The starting design is a 117-residue nanobody against an SseB N-terminal domain-containing protein from Campylobacter. Nothing here was measured: the structures are predicted, and each effect is judged from the score of the modelled interface.

Target: MRENKPFQSLLQTQKHRSKHNKEGKMLDEILDDERFSAMMKEHVFECVEYLLQNDRPFSAMTNLDLVKFDPELPEYIKSTFNAPVIVFTLAGYTFNSAKLTPEELSFEAGFGKENFASVVSFPLGAIMQILVENSPILVNFSIYKSQKNQLEKSMSALMSNPNNKDLFKK

Starting nanobody: QVQLQESGGGLVQAGGSLRLSCKASGITVRLSIMTWYRQAPGKERELVALIVHVGLTSTVDSVKGRFTISRDNVQNTVYLEMNNLKPEDTAVYYCNALDLLSNRSYWGQGTQVTVSS

Backbone model:
């Protein structure tokens, strides 16, 4: 014999608990926890793997501070990055160039009006959202470990005009 | 059910400071992209500062070094610390939340900031 609660009763219980708990502090502890971050990274991996295997174009909102470019982007391109966040769109050639490991996503992309080619790479934990047709299908709420220290020490600069897509422009 | 309530605005002399607050209910600021906007009379609403869910922040050049956005996840509140205020900072300041769980955006009613010379 087992006890089952009706779905409606479960919904009411969830409403009450969310109003009375230590929402901000416990939530921060979970989202900053290394085990939780590793679990979210695994979900990002599975999501990207699915999209690549099924030929589905997608976008990745990524922490720009964790992105590596090889070769490095020229200064006239880098100066257009006014935000700590960049949205990469994987479609066409860039999509087909993508390489995925459990730790990293890399791909070849062009930048600026001269289409400067660079291999882009970043740890999967740097992905904040995966979007399909501008709708988020996965949101990574966790903090990548080294990212937290950077966020609290070095924020500045206006976000108005990222090179490709500007999450915070028009 | 979702409410964003701005407070902390008012009249201040040039060179002064104010701290705006945006208290959220019905959404969680830690799971949202929170943005301060402002709108001066006869002008378009413009972005001032933002904080994304993982805590990265940005401010527009015109307020760089003078304004700081922050949040308190326990109080579910976002702040805009405004220092060295100038008459051109006079505007209605609005809090916006993009709730990443619902992909919906919400606006507060705004708080007036008036900077006298």
């Amino acid at each position: 014999m087992r006890e089952n609660k009706p779905f409606q009763s479960l919904l009411q219980t969830q409403k009450h608990r969310s109003k009375h708990n230590k929402e901000g502090k416990m939530l921060d502890e979970i989202l900053d926890d290394e085990r939780f971050s590793a679990m979210m990274k695994e979900h990002v991996f599975e999501c990207v793997e699915y999209l690549l295997q099924n030929d589905r174009p997608f976008s990745a909102m990524t922490n720009l501070d964790l992105v590596k470019f090889d070769p490095e982007l020229p200064e006239y391109i880098k100066s257009t990055f006014n935000a700590p966040v960049i949205v990469f769109t994987l479609a066409g050639y860039t999509f087909n160039s993508a390489k995925l490991t459990p730790e990293e996503l890399s791909f070849e992309a062009g930048f600026g009006k001269e289409n400067f080619a660079s291999v882009v790479s970043f740890p999967l934990g740097a992905i904040m959202q995966i979007l399909v047709e501008n709708s988020p299908i996965l949101v990574n709420f966790s903090i990548y470990k080294s990212q937290k220290n950077q966020l609290e020490k070095s924020m500045s600069a206006l976000m108005s005009n990222p090179n490709n897509k500007d999450l915070f422009k028009k | 059910q979702v409410q964003l309530q701005e407070s902390g605005g008012g009249l201040v002399q040039a060179g002064g400071s104010l701290r705006l607050s945006c208290k959220a209910s019905g959404i969680t600021v830690r799971l949202s992209i929170m943005t301060w906007y402002r709108q001066a009379p006869g002008k378009e609403r413009e972005l001032v500062a933002l904080i994304v869910h993982v805590g990265l922040t940005s401010t527009v050049d015109s307020v760089k070094g003078r304004f700081t956005i922050s949040r308190d996840n326990v109080q579910n509140t976002v702040y805009l610390e405004m220092n060295n205020l100038k008459p051109e900072d006079t505007a209605v300041y609005y809090c916006n939340a993009l709730d990443l769980l619902s992909n919906r955006s919400y606006w507060g009613q705004g708080t007036q900031v008036t900077v006298s010379s």

Numbering runs sequentially along each chain rather than following an antibody scheme. In CDR1, Arg30 lies against the target's helical Leu27 and Leu31 and hydrogen-bonds to the backbone of target Phe141. That phenylalanine also touches the binder's own Leu31, His53, Leu100 and Leu101. CDR2 covers target Asn63, Pro84 and Met128, CDR3 reaches target Pro136 and Val139, and framework Asn73 and Val74 meet target Asp28 and Lys25. Every swap is in the binder, and each mutant is compared with the best design so far, called the reference.

L31D, in CDR1, is predicted to be harmless, but no gain. Aspartate touches target Phe141 as leucine did. The pose shifts, giving binder Leu100 new contacts with target Met61 and Gln129 while CDR2 loses some, and these changes may cancel out.

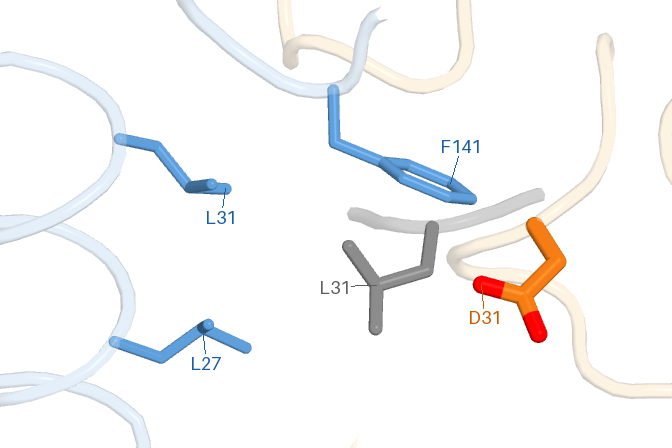
L31D near target Leu27, Leu31 and Phe141, with the old side chain gray, the new one orange and the target's residues blue. These views use one predicted model apiece and draw its polar contacts as dashes; some don't hold up in repeat predictions, and the text doesn't count them.

R30G is predicted to impair binding severely. Glycine has no side chain to replace arginine's packing on the target helix or its hydrogen bond to the Phe141 backbone, and the mutant cannot be placed with confidence.

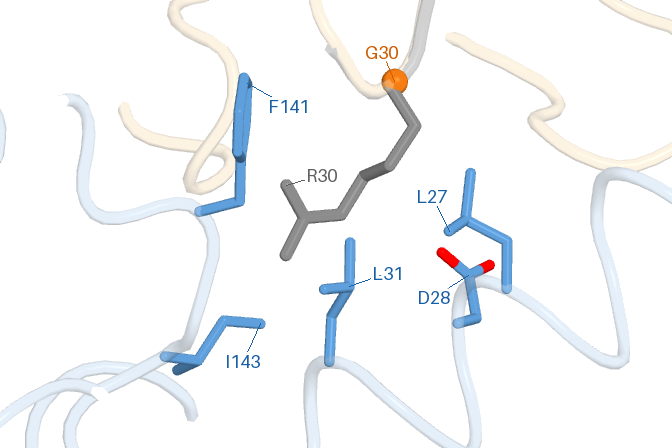
R30G laid onto the earlier pose, with target Leu27, Asp28, Leu31 and Phe141.

G55Y, in CDR2, is inferior by the score. The glycine has no steady target contact, and the tyrosine version yields no reliable pose. A bulky ring may crowd the interface or strain the loop, but the contacts cannot tell us.

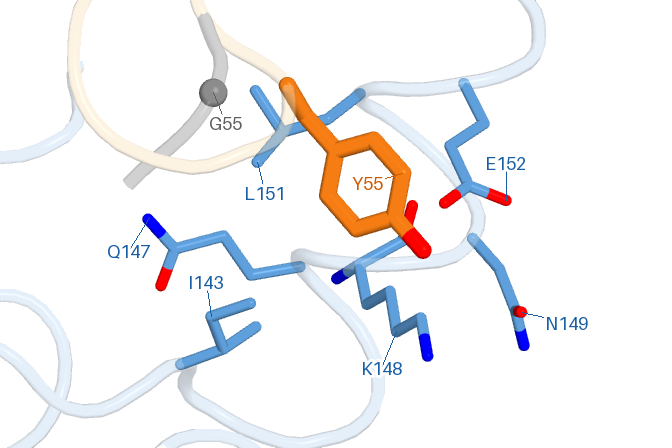
G55Y laid onto the earlier pose, near target Ile143, Gln147 and Leu151.

L50I is expected to enhance affinity and becomes the reference. Leucine here in CDR2 makes no consistent contact, whereas isoleucine packs against target Pro84. The pose adjusts, bringing binder Ile33 onto target Met61 and binder Ser58 onto target Ala83. Branching nearer the backbone seems to suit this nonpolar target loop.

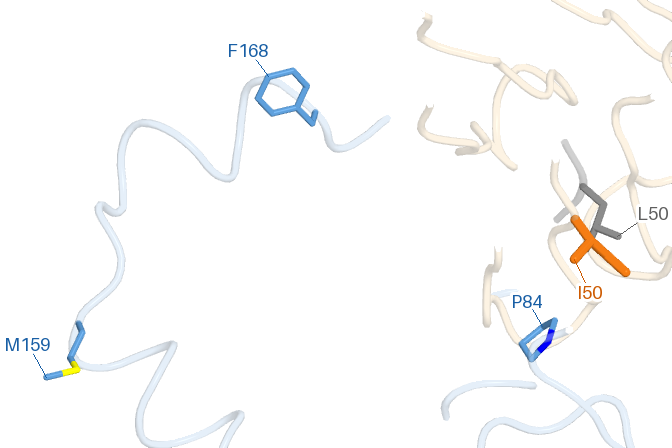
L50I with target Pro84, Met159 and Phe168.

With N103Q, in CDR3, predicted binding is essentially unchanged, so the reference stays. The longer amide rests on target Pro136 just as asparagine does, and a shift that brings binder Leu56 onto target Met128 has no clear payoff.

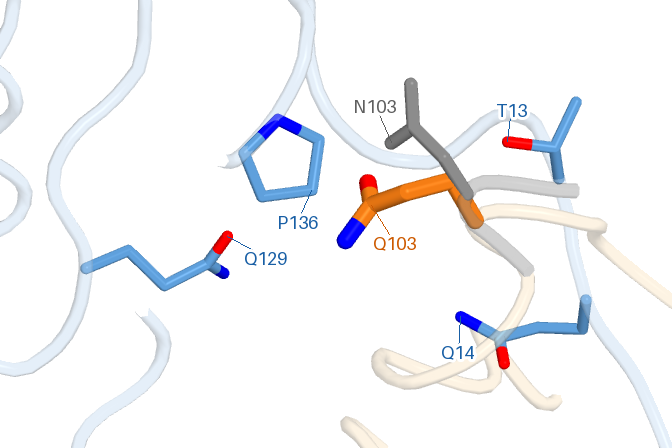
N103Q beside target Gln129 and Pro136.

R30L is expected to reduce affinity sharply, and no trustworthy pose emerges. In the reference, arginine touches target Leu31 and bonds to the backbone of target Phe141. Leucine offers hydrophobic bulk without the reach or charged tip, which suggests that bulk alone is insufficient.

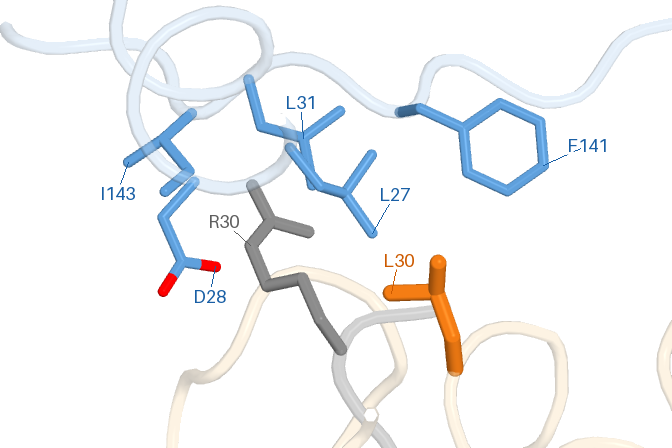
R30L with target Leu27, Asp28, Leu31 and Phe141.

N103S is level with the reference by the score and is not kept. Serine only grazes target Pro136, while binder Leu56 again picks up target Met128. With longer and shorter side chains both tolerated, the Pro136 contact appears to matter little at this stage.

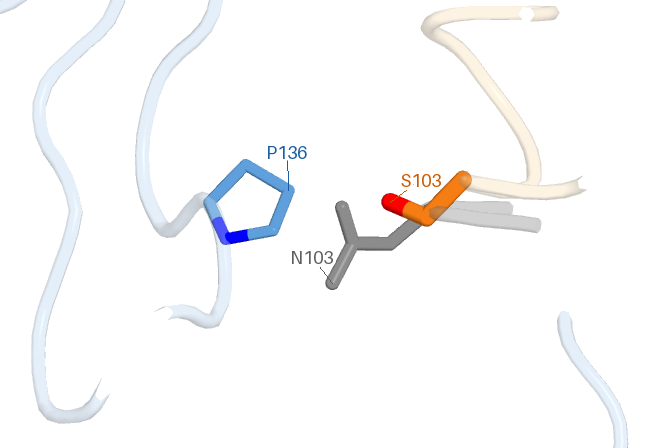
N103S next to target Pro136.

L56Y, in CDR2, is predicted to be harmful. Leucine sits on target Asn63 and Pro84. Tyrosine keeps Asn63, reaches Met128 and hydrogen-bonds to Asn63 and the Tyr144 backbone on the target. However, it leaves Pro84, and binder Ser58 comes off target Ala83. The new bonds apparently do not make up for losing hold of that loop.

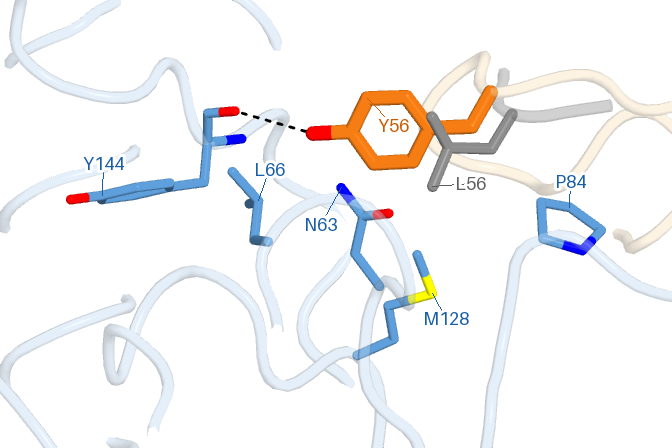
L56Y among target Asn63, Pro84, Met128 and Tyr144.

L31G is predicted to impair binding. The binder's leucine spans target Leu27 and Phe141, and without it the pose is uncertain. Since aspartate was tolerated earlier, the problem is probably the missing side chain or a floppier CDR1, rather than lost hydrophobicity alone.

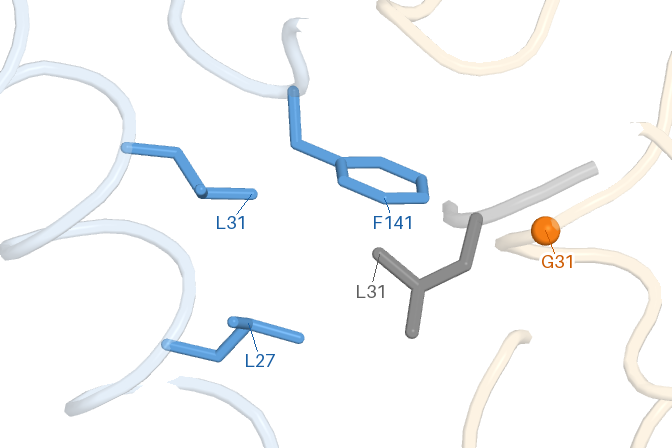
L31G with target Leu27, Leu31 and Phe141.

I33E, also in CDR1, comes out inferior by the score. It trades isoleucine's packing on target Met61 for a hydrogen bond to target Gln129, and in the shifted pose binder Ile50 loses target Pro84. One polar bond seems poor compensation for two nonpolar contacts.

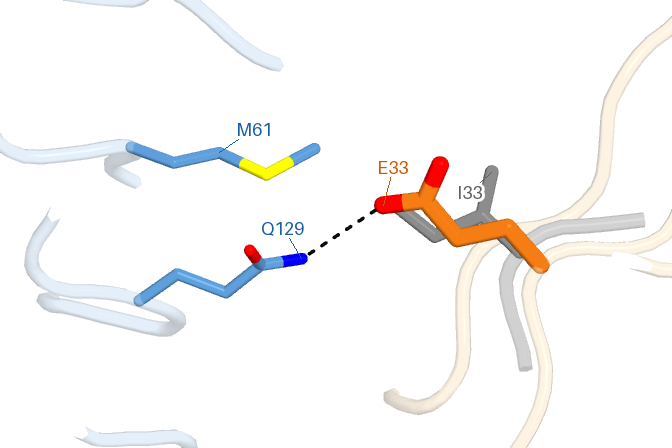
I33E with target Met61 and Gln129.

For V52E, in CDR2, the expected drop in affinity is large, and the model finds no convincing pose. Valine nestles against target Pro84, Val85 and Met128. Glutamate is both longer and charged, and either property could be costly in this hydrophobic spot.

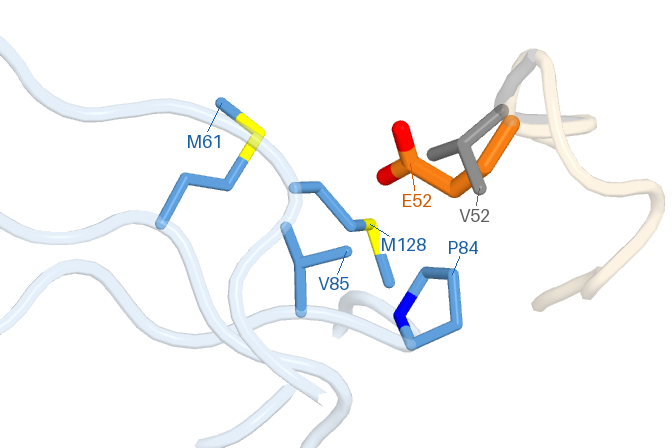
V52E laid onto the earlier pose, with target Met61, Pro84, Val85 and Met128.

R30H is predicted to be very harmful, and the complex cannot be modelled confidently. Histidine can donate a hydrogen bond, but it is shorter than arginine and mostly neutral, so it probably cannot reproduce the contacts with target Leu31 and Phe141.

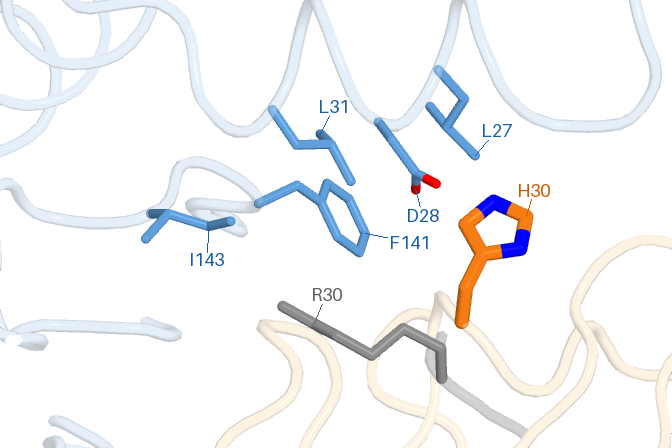
R30H with target Leu27, Asp28, Leu31 and Phe141.

L100M, in CDR3, is predicted to improve binding greatly, and this mutant takes over as the reference. Leucine touches target Val139 and Phe141. Methionine keeps both and adds target Met128 and Gln129, with its backbone hydrogen-bonding to Gln129. Binder Leu101 also gains target Val139, and binder Asn103 bonds to target Gln129, although binder Arg30 loses its bond to target Phe141. The flexible, unbranched side chain likely lets CDR3 settle more closely onto the target's strands.

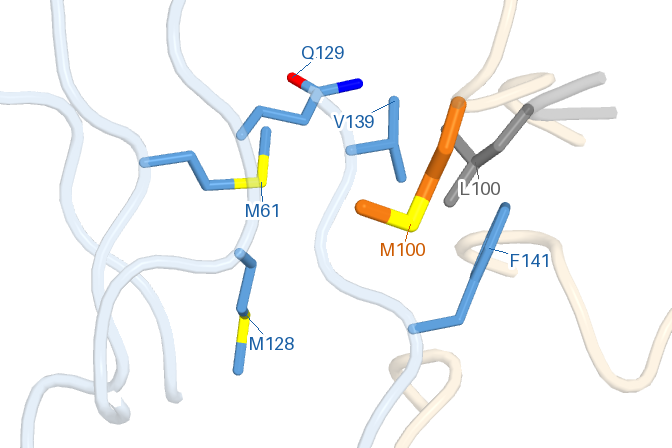
L100M among target Met128, Gln129, Val139 and Phe141.

V52M is far inferior by the score. Valine now touches target Pro84 and Val85, while methionine keeps Pro84 and exchanges Val85 for Asn63 and Met128. Binder Ile33 loses target Met61, and binder Ile50 and Ser58 both lose target Ala83. Taken with glutamate, this suggests that a long side chain fits badly here even when it is nonpolar.

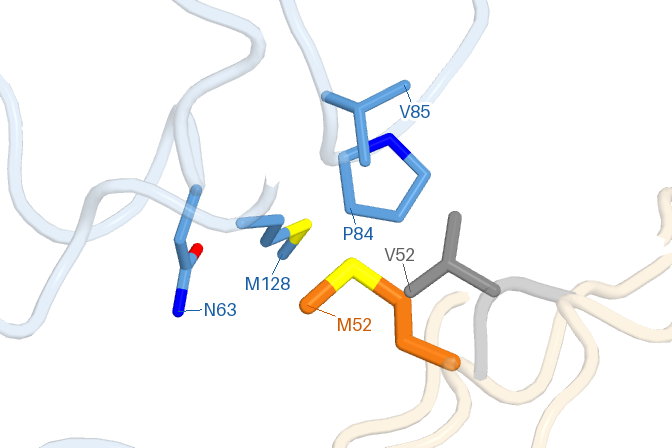
V52M with target Asn63, Pro84, Val85 and Met128.

R30Y is expected to reduce affinity substantially, leaving no dependable pose. In this reference, arginine packs on target Leu27 and forms a salt bridge with target Asp28, which tyrosine cannot do. Arginine's partners vary between models, so its combination of length, flexibility and charge may matter more than any single bond.

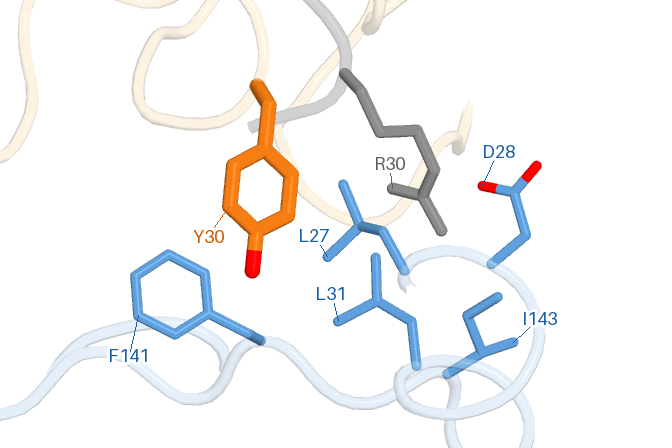
R30Y with target Leu27, Asp28, Leu31 and Phe141.

L31F leaves expected affinity about where it was and is not carried forward. The ring contacts target Leu27 and Phe141 as leucine does. As the pose shifts, CDR3 gains contacts with target Met61, Leu131 and Asn134, but others to target Gln129, Val139 and Ile143 are lost. It looks like an even trade.

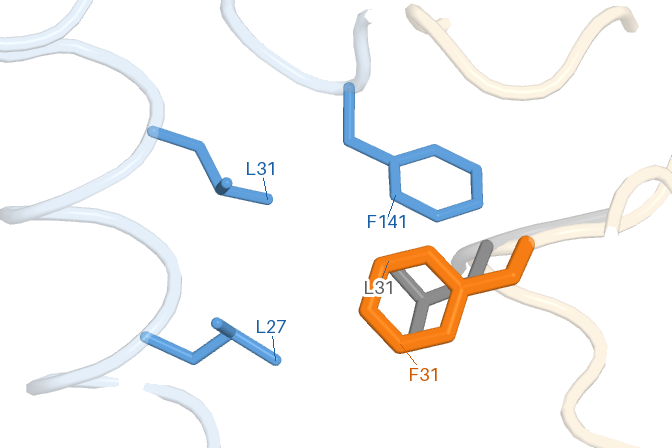
L31F with target Leu27, Leu31 and Phe141.

L98K, in CDR3, is predicted to be helpful and joins the reference. Neither leucine nor lysine touches the target consistently. The pose moves, so an indirect effect on the loop is possible, but the contacts do not explain the gain.

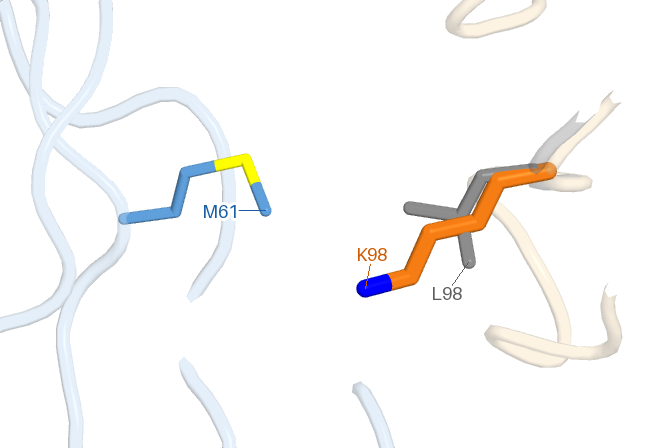
L98K near target Met61.

M100S is predicted to impair binding heavily. Of methionine's partners on the target, serine keeps only Phe141, giving up Met128, Val139 and Gln129 along with the backbone hydrogen bond. Binder Val54 also loses target Ile143, and binder Arg30 regaining its bond to target Phe141 does not compensate. This position seems to need a sizeable nonpolar side chain.

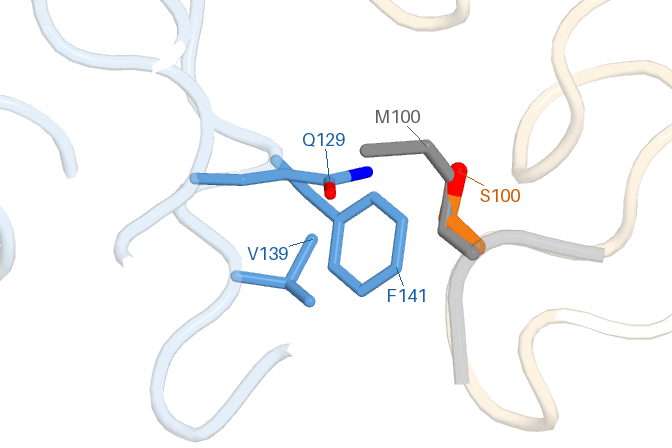
M100S with target Gln129, Val139 and Phe141, the old binder laid onto the new pose.

The best design overall carries L50I, L98K and L100M. It is far superior to the start by the score, and its interface is predicted with confidence.

Final nanobody: QVQLQESGGGLVQAGGSLRLSCKASGITVRLSIMTWYRQAPGKERELVAIIVHVGLTSTVDSVKGRFTISRDNVQNTVYLEMNNLKPEDTAVYYCNAKDMLSNRSYWGQGTQVTVSS

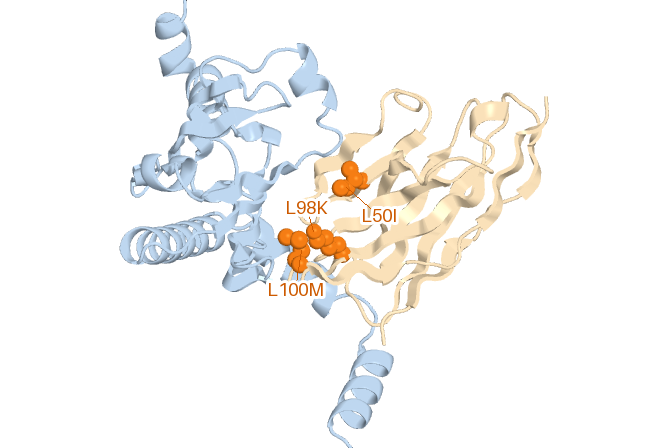
The whole final complex, with the target pale blue, the binder pale orange and the side chains changed from the start as orange spheres.

For this target, the predictions favor a binder that covers the hydrophobic patch around target Met128, Val139 and Phe141. Methionine at binder position 100 does this best of the residues tried, with His53, Val54 and Leu101 alongside it. They also favor compact aliphatic side chains on the binder: Ile50, Val52 and Leu56 against target Pro84 and its neighbours, and Ile33 against target Met61. Binder position 30 calls for arginine, paired with target Asp28 in the final model. Lysine is preferred to leucine at 98 for unclear reasons, while position 103 accepts several polar residues and position 31 accepts aspartate, leucine or phenylalanine.

On the same computed evidence, avoid replacing the binder's Arg30, lengthening residue 52, shrinking residue 100, or putting glycine at 31 or tyrosine at 55. Be wary, too, of swaps like I33E and L56Y, which gain hydrogen bonds while giving up nonpolar packing on the target's Pro84 loop.